# Fitting a nanobody to an acidic surface

How does a binder hold on to a surface where oily side chains lie among negative charges? Covering hydrophobic groups is usually favorable, but taking water away from a carboxylate is costly unless a new polar partner takes its place. This site on an antibiotic biosynthesis monooxygenase from Halobacteria has both kinds of chemistry, spread across helices, strands and loops.

The target sequence: MIVLHAVFPINPDKLDEALDLAETMVEASNEEPGVINYRAATDVGAGNLLRFFEQYEDAAAMEAHVESDHFEEFEAALPDLLAGDPDITRFDVESVSDVEL

The starting binder, a 125-residue nanobody: QVQLQESGGGLVQPGGSLRLSCAASGLTVSTYAMGWFRQAPGKEREFVAMIRGKDGSTDYADSVKGRFTISRDNGKNTVYLQMDSLKPEDTAVYYCAASFLGLNPELFARLADSWGQGTQVTVSS

Predicted structure:
Amino acid sequence: MIVLHAVFPINPDKLDEALDLAETMVEASNEEPGVINYRAATDVGAGNLLRFFEQYEDAAAMEAHVESDHFEEFEAALPDLLAGDPDITRFDVESVSDVEL
Amino acid sequence: QVQLQESGGGLVQPGGSLRLSCAASGLTVSTYAMGWFRQAPGKEREFVAMIRGKDGSTDYADSVKGRFTISRDNGKNTVYLQMDSLKPEDTAVYYCAASFLGLNPELFARLADSWGQGTQVTVSS
């Protein structure tokens, strides 16, 4: 299983546009085979940090996502939305378990 | 595991040509942004050329436009840099790189997460 955490610093003047695109990305990406979960959120301390939390079955599923039309549309819009450099972290995960409360 | 292996560097006279190769494993060169950087002694690493995954569009540093050509062979999972009309200023270690995002050369340079070991190119009379 592969997990990505992506952080996109968004220009505050463009935030509504970025959130609309992120919603489209979330909806389309969750329909992809091999995408386990795909979520977007903003940071409570910095509302212009757009964060994606992405879970893929394997590297082939992640590569299929990168080739998707909805990924390309988001990537094409990024230069106009960004206030700074994105930060993307990949986690190669061997096991997952729920934490009992 | 992603691995990028450069080859084809060497010593060449001014005006000569070399072709660098970057063989990739653990990623598909037609999916990712692929490119070349170079670093001369005592200088920062600089962008040379890139090729975008999906549409194969290319960008070049101004200093190499018209002399260098980036291409790929998807069947061999390999990226090439054809270097013509070489100048002493092209002397550097050349690195192959890959990035998940490939919007433009600046983002490519900042977000490249896979790098080769480098191959030396020396242009001298």

The complexes described here are modeled, and every binding outcome is a prediction drawn from them, not a measurement. Residues are numbered sequentially along each chain, without an antibody numbering scheme. Each mutant is built from and compared with the parent, meaning the best design so far. The first parent is the starting nanobody, which has no reliable placement on the target.

1. The first mutant changes L to F at position 101 and L to D at position 103, both in CDR3. The predicted verdict is an improved binder. A defined complex appears, with F101 resting against the target's F8, F71, E75, L78 and I88. D103 lies against target E75 and hydrogen bonds to it through the backbone. An aromatic ring plausibly suits that largely hydrophobic cluster, although the two replacements cannot be credited separately. Both carry forward.

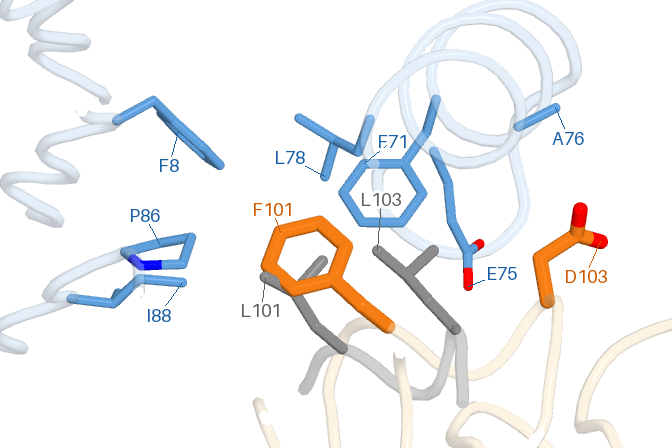
L to F at 101 and L to D at 103, with old side chains gray, new ones orange, and target residues including F8, F71, E75, L78 and I88 blue. Each close-up shows one of several predicted models, with close polar atoms joined by dashes; the text follows the consensus of the predictions, so the two can differ.

2. Carrying Y to K at position 32 in CDR1 and F to Y at position 101, the nanobody is predicted to be much weaker than the parent. It no longer docks convincingly. In the parent, Y32 touches target E63 and V66 and hydrogen bonds to E63. Lysine offers a complementary charge but gives up the ring, while tyrosine at 101 may push a hydroxyl among nonpolar neighbors. Either could be responsible, and neither is kept.

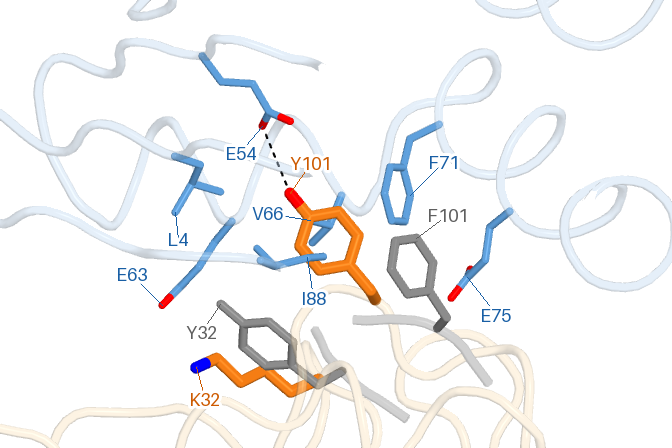
Y to K at 32 and F to Y at 101, with target E63, V66, F71, E75 and I88.

3. Next come D to V at position 103 and L to V at position 111, both in CDR3. All told, this mutant is expected to bind far more strongly. V103 keeps the backbone hydrogen bond to target E75 and also reaches P79, while binder L107 picks up target L78. Position 111 touches target P86 as before. Removing a negative charge beside E75 is a tempting explanation, though the replacement at 111 may contribute. This becomes the parent.

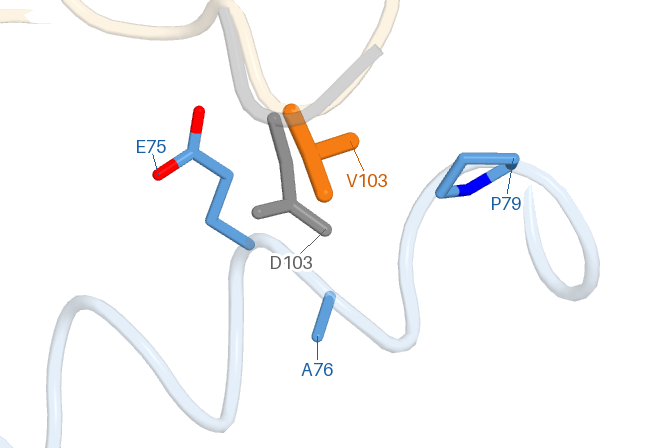
D to V at 103, beside target E75, A76 and P79.

4. After T to Q at position 31 in CDR1 and L to F at position 107 in CDR3, computed affinity is much lower. The parent's T31 sits against target E63, V66 and E67, hydrogen bonding to E67, and its L107 covers target L78 and P79. Both new side chains are larger, so crowding is possible, but the mutant yields no trustworthy structure to check. The parent stays.

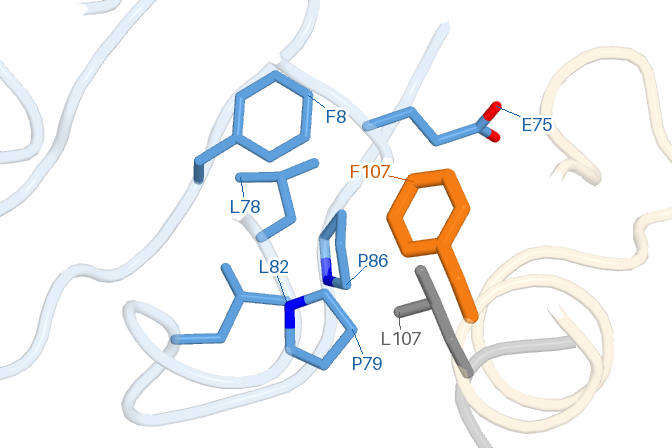
L to F at 107, near target L78, P79, L82 and P86.

5. Here the test is F to L at position 101 with L to V at position 107, and the result is a much looser binder in the model. Position 101 loses target I88, and position 107 loses target L78. Hydrogen bonds from binder Y32 to target E63 and from binder V103 to target E75 also disappear, although binder R110 gains contact with target L82. The smaller side chains seem to underfill the site, and both are dropped.

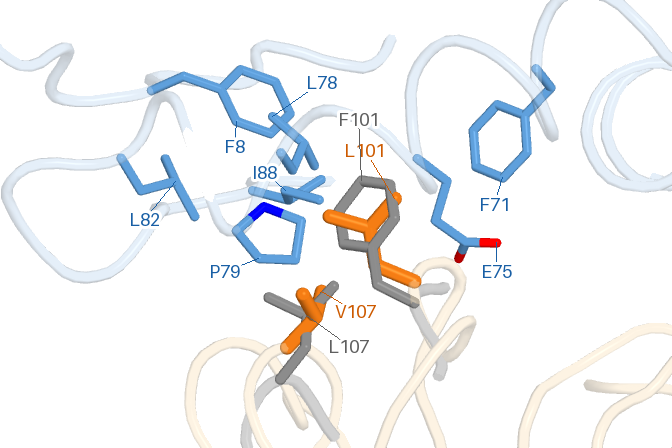
F to L at 101 and L to V at 107, with target F8, F71, L78, P79 and I88.

6. For T to V at position 31 with L to F at position 107, predicted binding is higher. V31 retains threonine's target neighbors, E63, V66 and E67, without the hydrogen bond. F107 extends beyond target L78 and P79 to L82, while binder F100 loses touch with target L4 and M62. This design differs from mutant 4 only at 31, so valine is clearly preferred to glutamine there, perhaps for its compact shape. The gain over the parent belongs to the pair, and both carry forward.

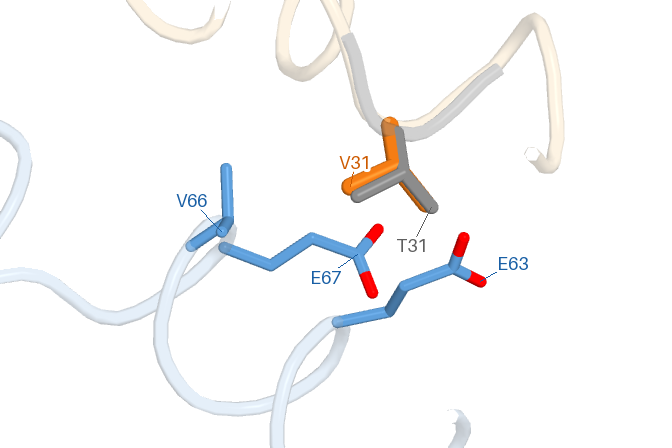
T to V at 31, beside target E63, V66 and E67.

7. This mutant takes Y to T at position 32 and V to N at position 103. The computed verdict is a severely impaired binder, with no dependable placement. Threonine is probably too short to reproduce tyrosine's contacts with target E63 and V66. Asparagine puts a polar amide where valine meets target E75 and P79. Neither replacement is retained.

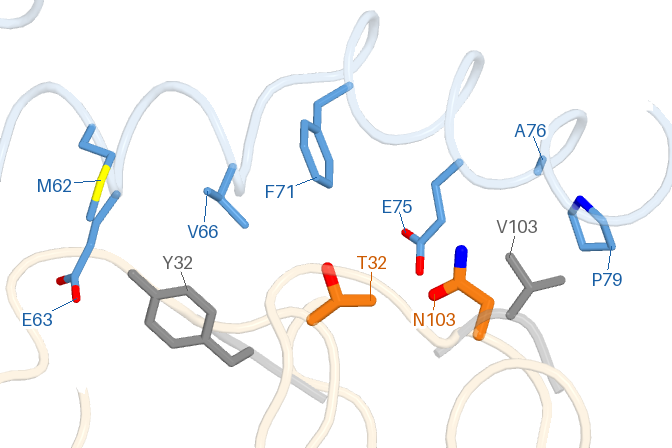
Y to T at 32 and V to N at 103, laid onto the parent's pose near target E63, V66, E75 and P79.

8. With G to D at position 26 in CDR1 and F to Y at position 100 in CDR3, the nanobody is expected to be weaker than the parent. G26 only grazes target R90, and D26 forms no lasting contact despite its opposite charge. Y100 touches target V66 and I88 just as phenylalanine does. The contacts do little to explain the loss, though a hydroxyl beside nonpolar residues could carry a cost. The parent is unchanged.

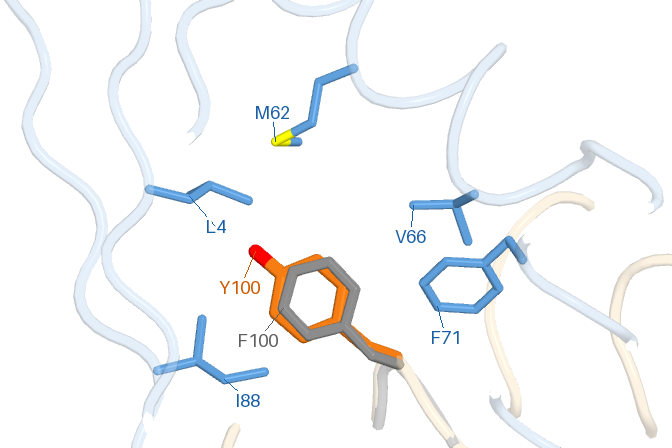
F to Y at 100, with target L4, M62, V66, F71 and I88.

9. Taken together, V to F at position 103 and F to A at position 107 give a mutant predicted to bind more weakly. F103 takes over target L78, P79 and L82 and adds P86, while A107 merely brushes target D85. The patch stays covered, but position 103 loses its backbone hydrogen bond to target E75, and binder R110 loses its bond to target G84. Moving the ring apparently disturbs the loop's polar contacts, and the pair is discarded.

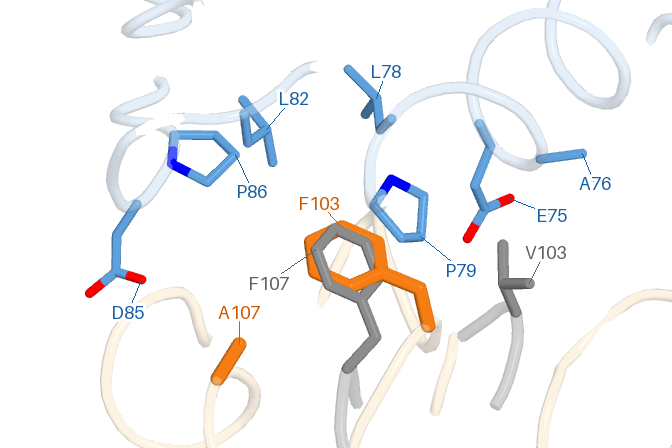
V to F at 103 and F to A at 107, with target E75, L78, P79, L82, D85 and P86.

10. After V to T at position 31 and R to D at position 110 in CDR3, modeled affinity falls sharply. No clear binding arrangement survives. In the parent, R110 forms a salt bridge with target D85 and a hydrogen bond to the backbone of G84. Aspartate would face D85 with a like charge. That seems more disruptive than restoring a threonine present in earlier parents, but the effects are not separated. Neither is kept.

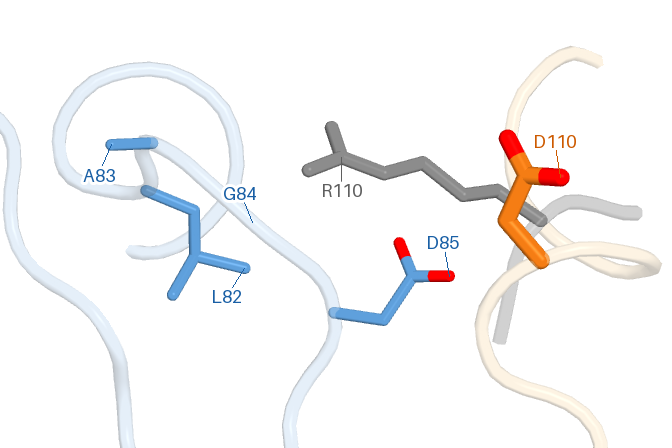
R to D at 110, laid onto the parent's pose beside target L82, A83, G84 and D85.

11. The replacements under test are T to V at position 28 in CDR1 and F to L at position 100, and the prediction is a far looser binder. T28 hydrogen bonds to target E63 through both backbone and side chain, whereas V28 only touches it. L100 keeps target V66 but loses I88. Binder Y32 also lets go of target E63, and binder V31 of target E67, suggesting that CDR1 loosens more broadly. The parent stands.

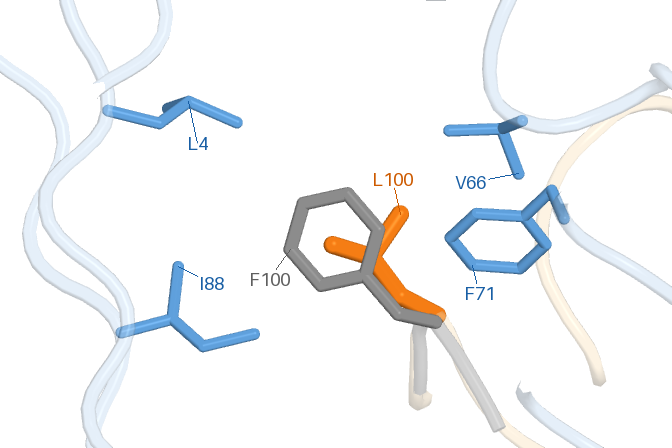
F to L at 100, with target L4, V66, F71 and I88.

12. For F to E at position 101 with R to Y at position 110, computed binding is far lower. The nanobody cannot be placed with confidence. Glutamate would bring a charge among target F8, F71, L78 and I88, close to the already negative E75. Tyrosine cannot reproduce arginine's salt bridge with target D85. Both are plausible liabilities, and both are left behind.

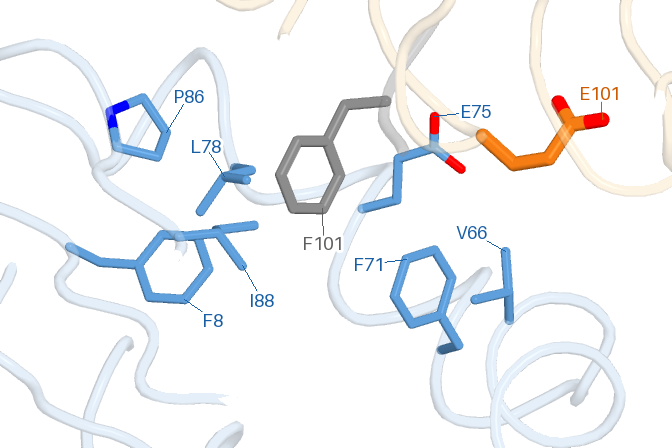
F to E at 101, laid onto the parent's pose among target F8, F71, E75, L78 and I88.

13. This mutant pairs V to T at position 31 with F to A at position 107. The predicted verdict is a greatly impaired binder, again without a settled complex. Alanine removes the ring that covers target L78, P79 and L82. Unlike in mutant 9, there is no phenylalanine at 103 to stand in, which may explain the larger loss, although position 31 differs too. The parent remains.

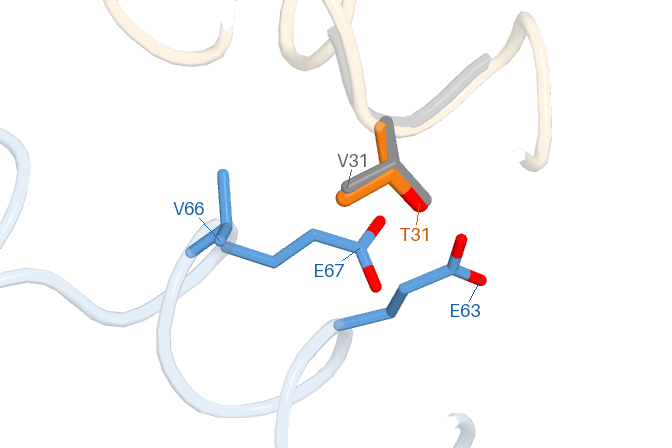
V to T at 31, laid onto the parent's pose beside target E63, V66 and E67.

14. Carrying K to Y at position 54 in CDR2 and F to L at position 107, the binder is expected to be much weaker than the parent. K54 forms salt bridges with target D69 and E72, while Y54 simply leans on E72. L107 holds target L78 and P79 but falls short of L82. Lost charge pairing and reduced hydrophobic coverage may both matter. Neither replacement carries forward.

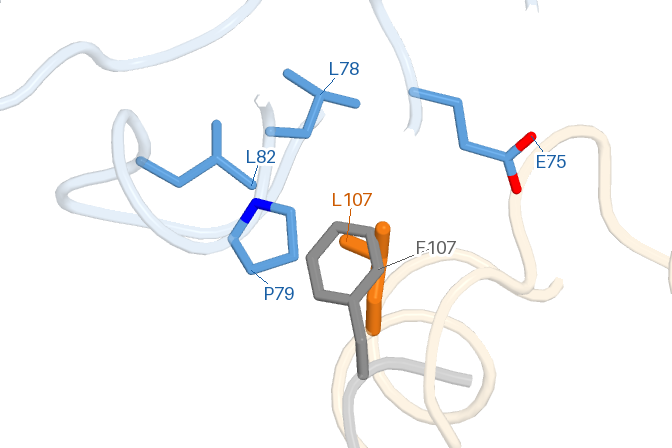
F to L at 107, with target E75, L78, P79 and L82.

15. Now Y to F at position 32 removes a hydroxyl, and F to Y at position 107 adds one. All told, the modeled mutant binds far more weakly. Both rings keep their neighbors, but F32 cannot hydrogen bond to target E63, and Y107 brings a polar group to target L78, P79 and L82. This suggests that the position of a hydroxyl matters even when packing is preserved. The parent is retained.

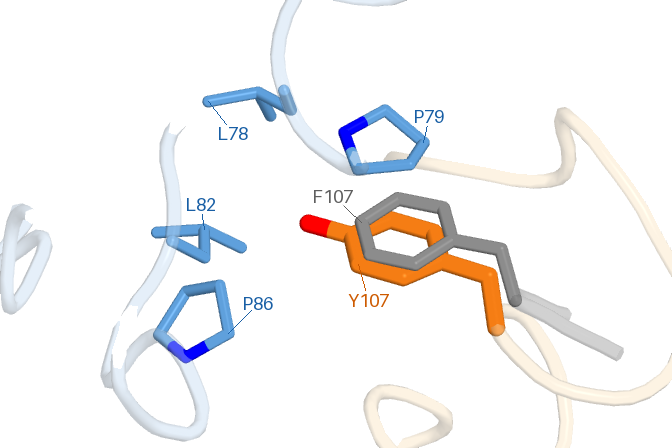
F to Y at 107, with target L78, P79, L82 and P86.

16. After V to T at position 31 and G to N at position 102 in CDR3, predicted affinity is much lower. The contacts do not readily explain it. T31 regains its hydrogen bond to target E67, and N102 keeps the backbone bond to target E75, though binder Y32 slips off target V66. Glycine may allow a loop shape that asparagine strains, but that is not tested alone. Both replacements are dropped.

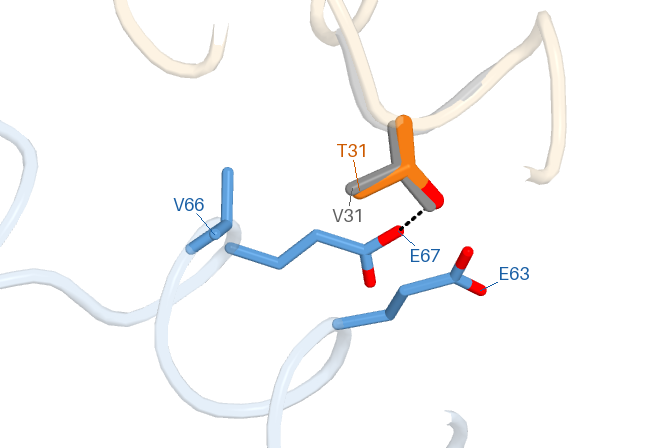
V to T at 31, with target E63, V66 and E67.

The best design overall is mutant 6, which has a confidently modeled interface and is predicted to bind far better than the starting nanobody. It carries T to V at position 31, L to F at positions 101 and 107, and L to V at positions 103 and 111.

Its sequence: QVQLQESGGGLVQPGGSLRLSCAASGLTVSVYAMGWFRQAPGKEREFVAMIRGKDGSTDYADSVKGRFTISRDNGKNTVYLQMDSLKPEDTAVYYCAASFFGVNPEFFARVADSWGQGTQVTVSS

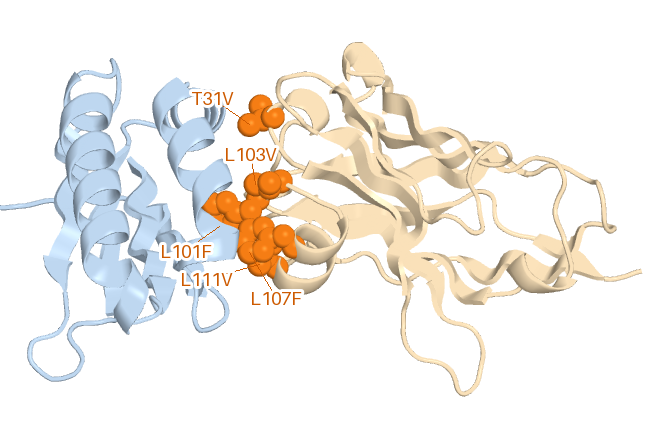
The final complex, with the target pale blue, the binder pale orange and the side chains that differ from the start as orange spheres.

Because the replacements come in pairs, what this target wants at any single position is mostly an inference. The predictions favor a hydrophobic CDR3, with phenylalanine at 101 against target F8, F71, L78 and I88, at 107 over target L78, P79 and L82, and at 100 beside target V66 and I88. Compact valines suit binder positions 31 and 103, and another at 111 meets target P86. The backbone at binder G102 and V103 supplies hydrogen bonds to target E75.

Around that center, the predictions favor specific partners for the target's acids: hydroxyl-bearing T28 and Y32 for target E63, and positively charged K54 for target D69 and E72 and R110 for target D85. They disfavor designs that shrink the CDR3 phenylalanines or add hydroxyls to them, place acids at 101, 103 or 110, put amide side chains at 31, 102 or 103, or strip the target's carboxylates of their polar partners.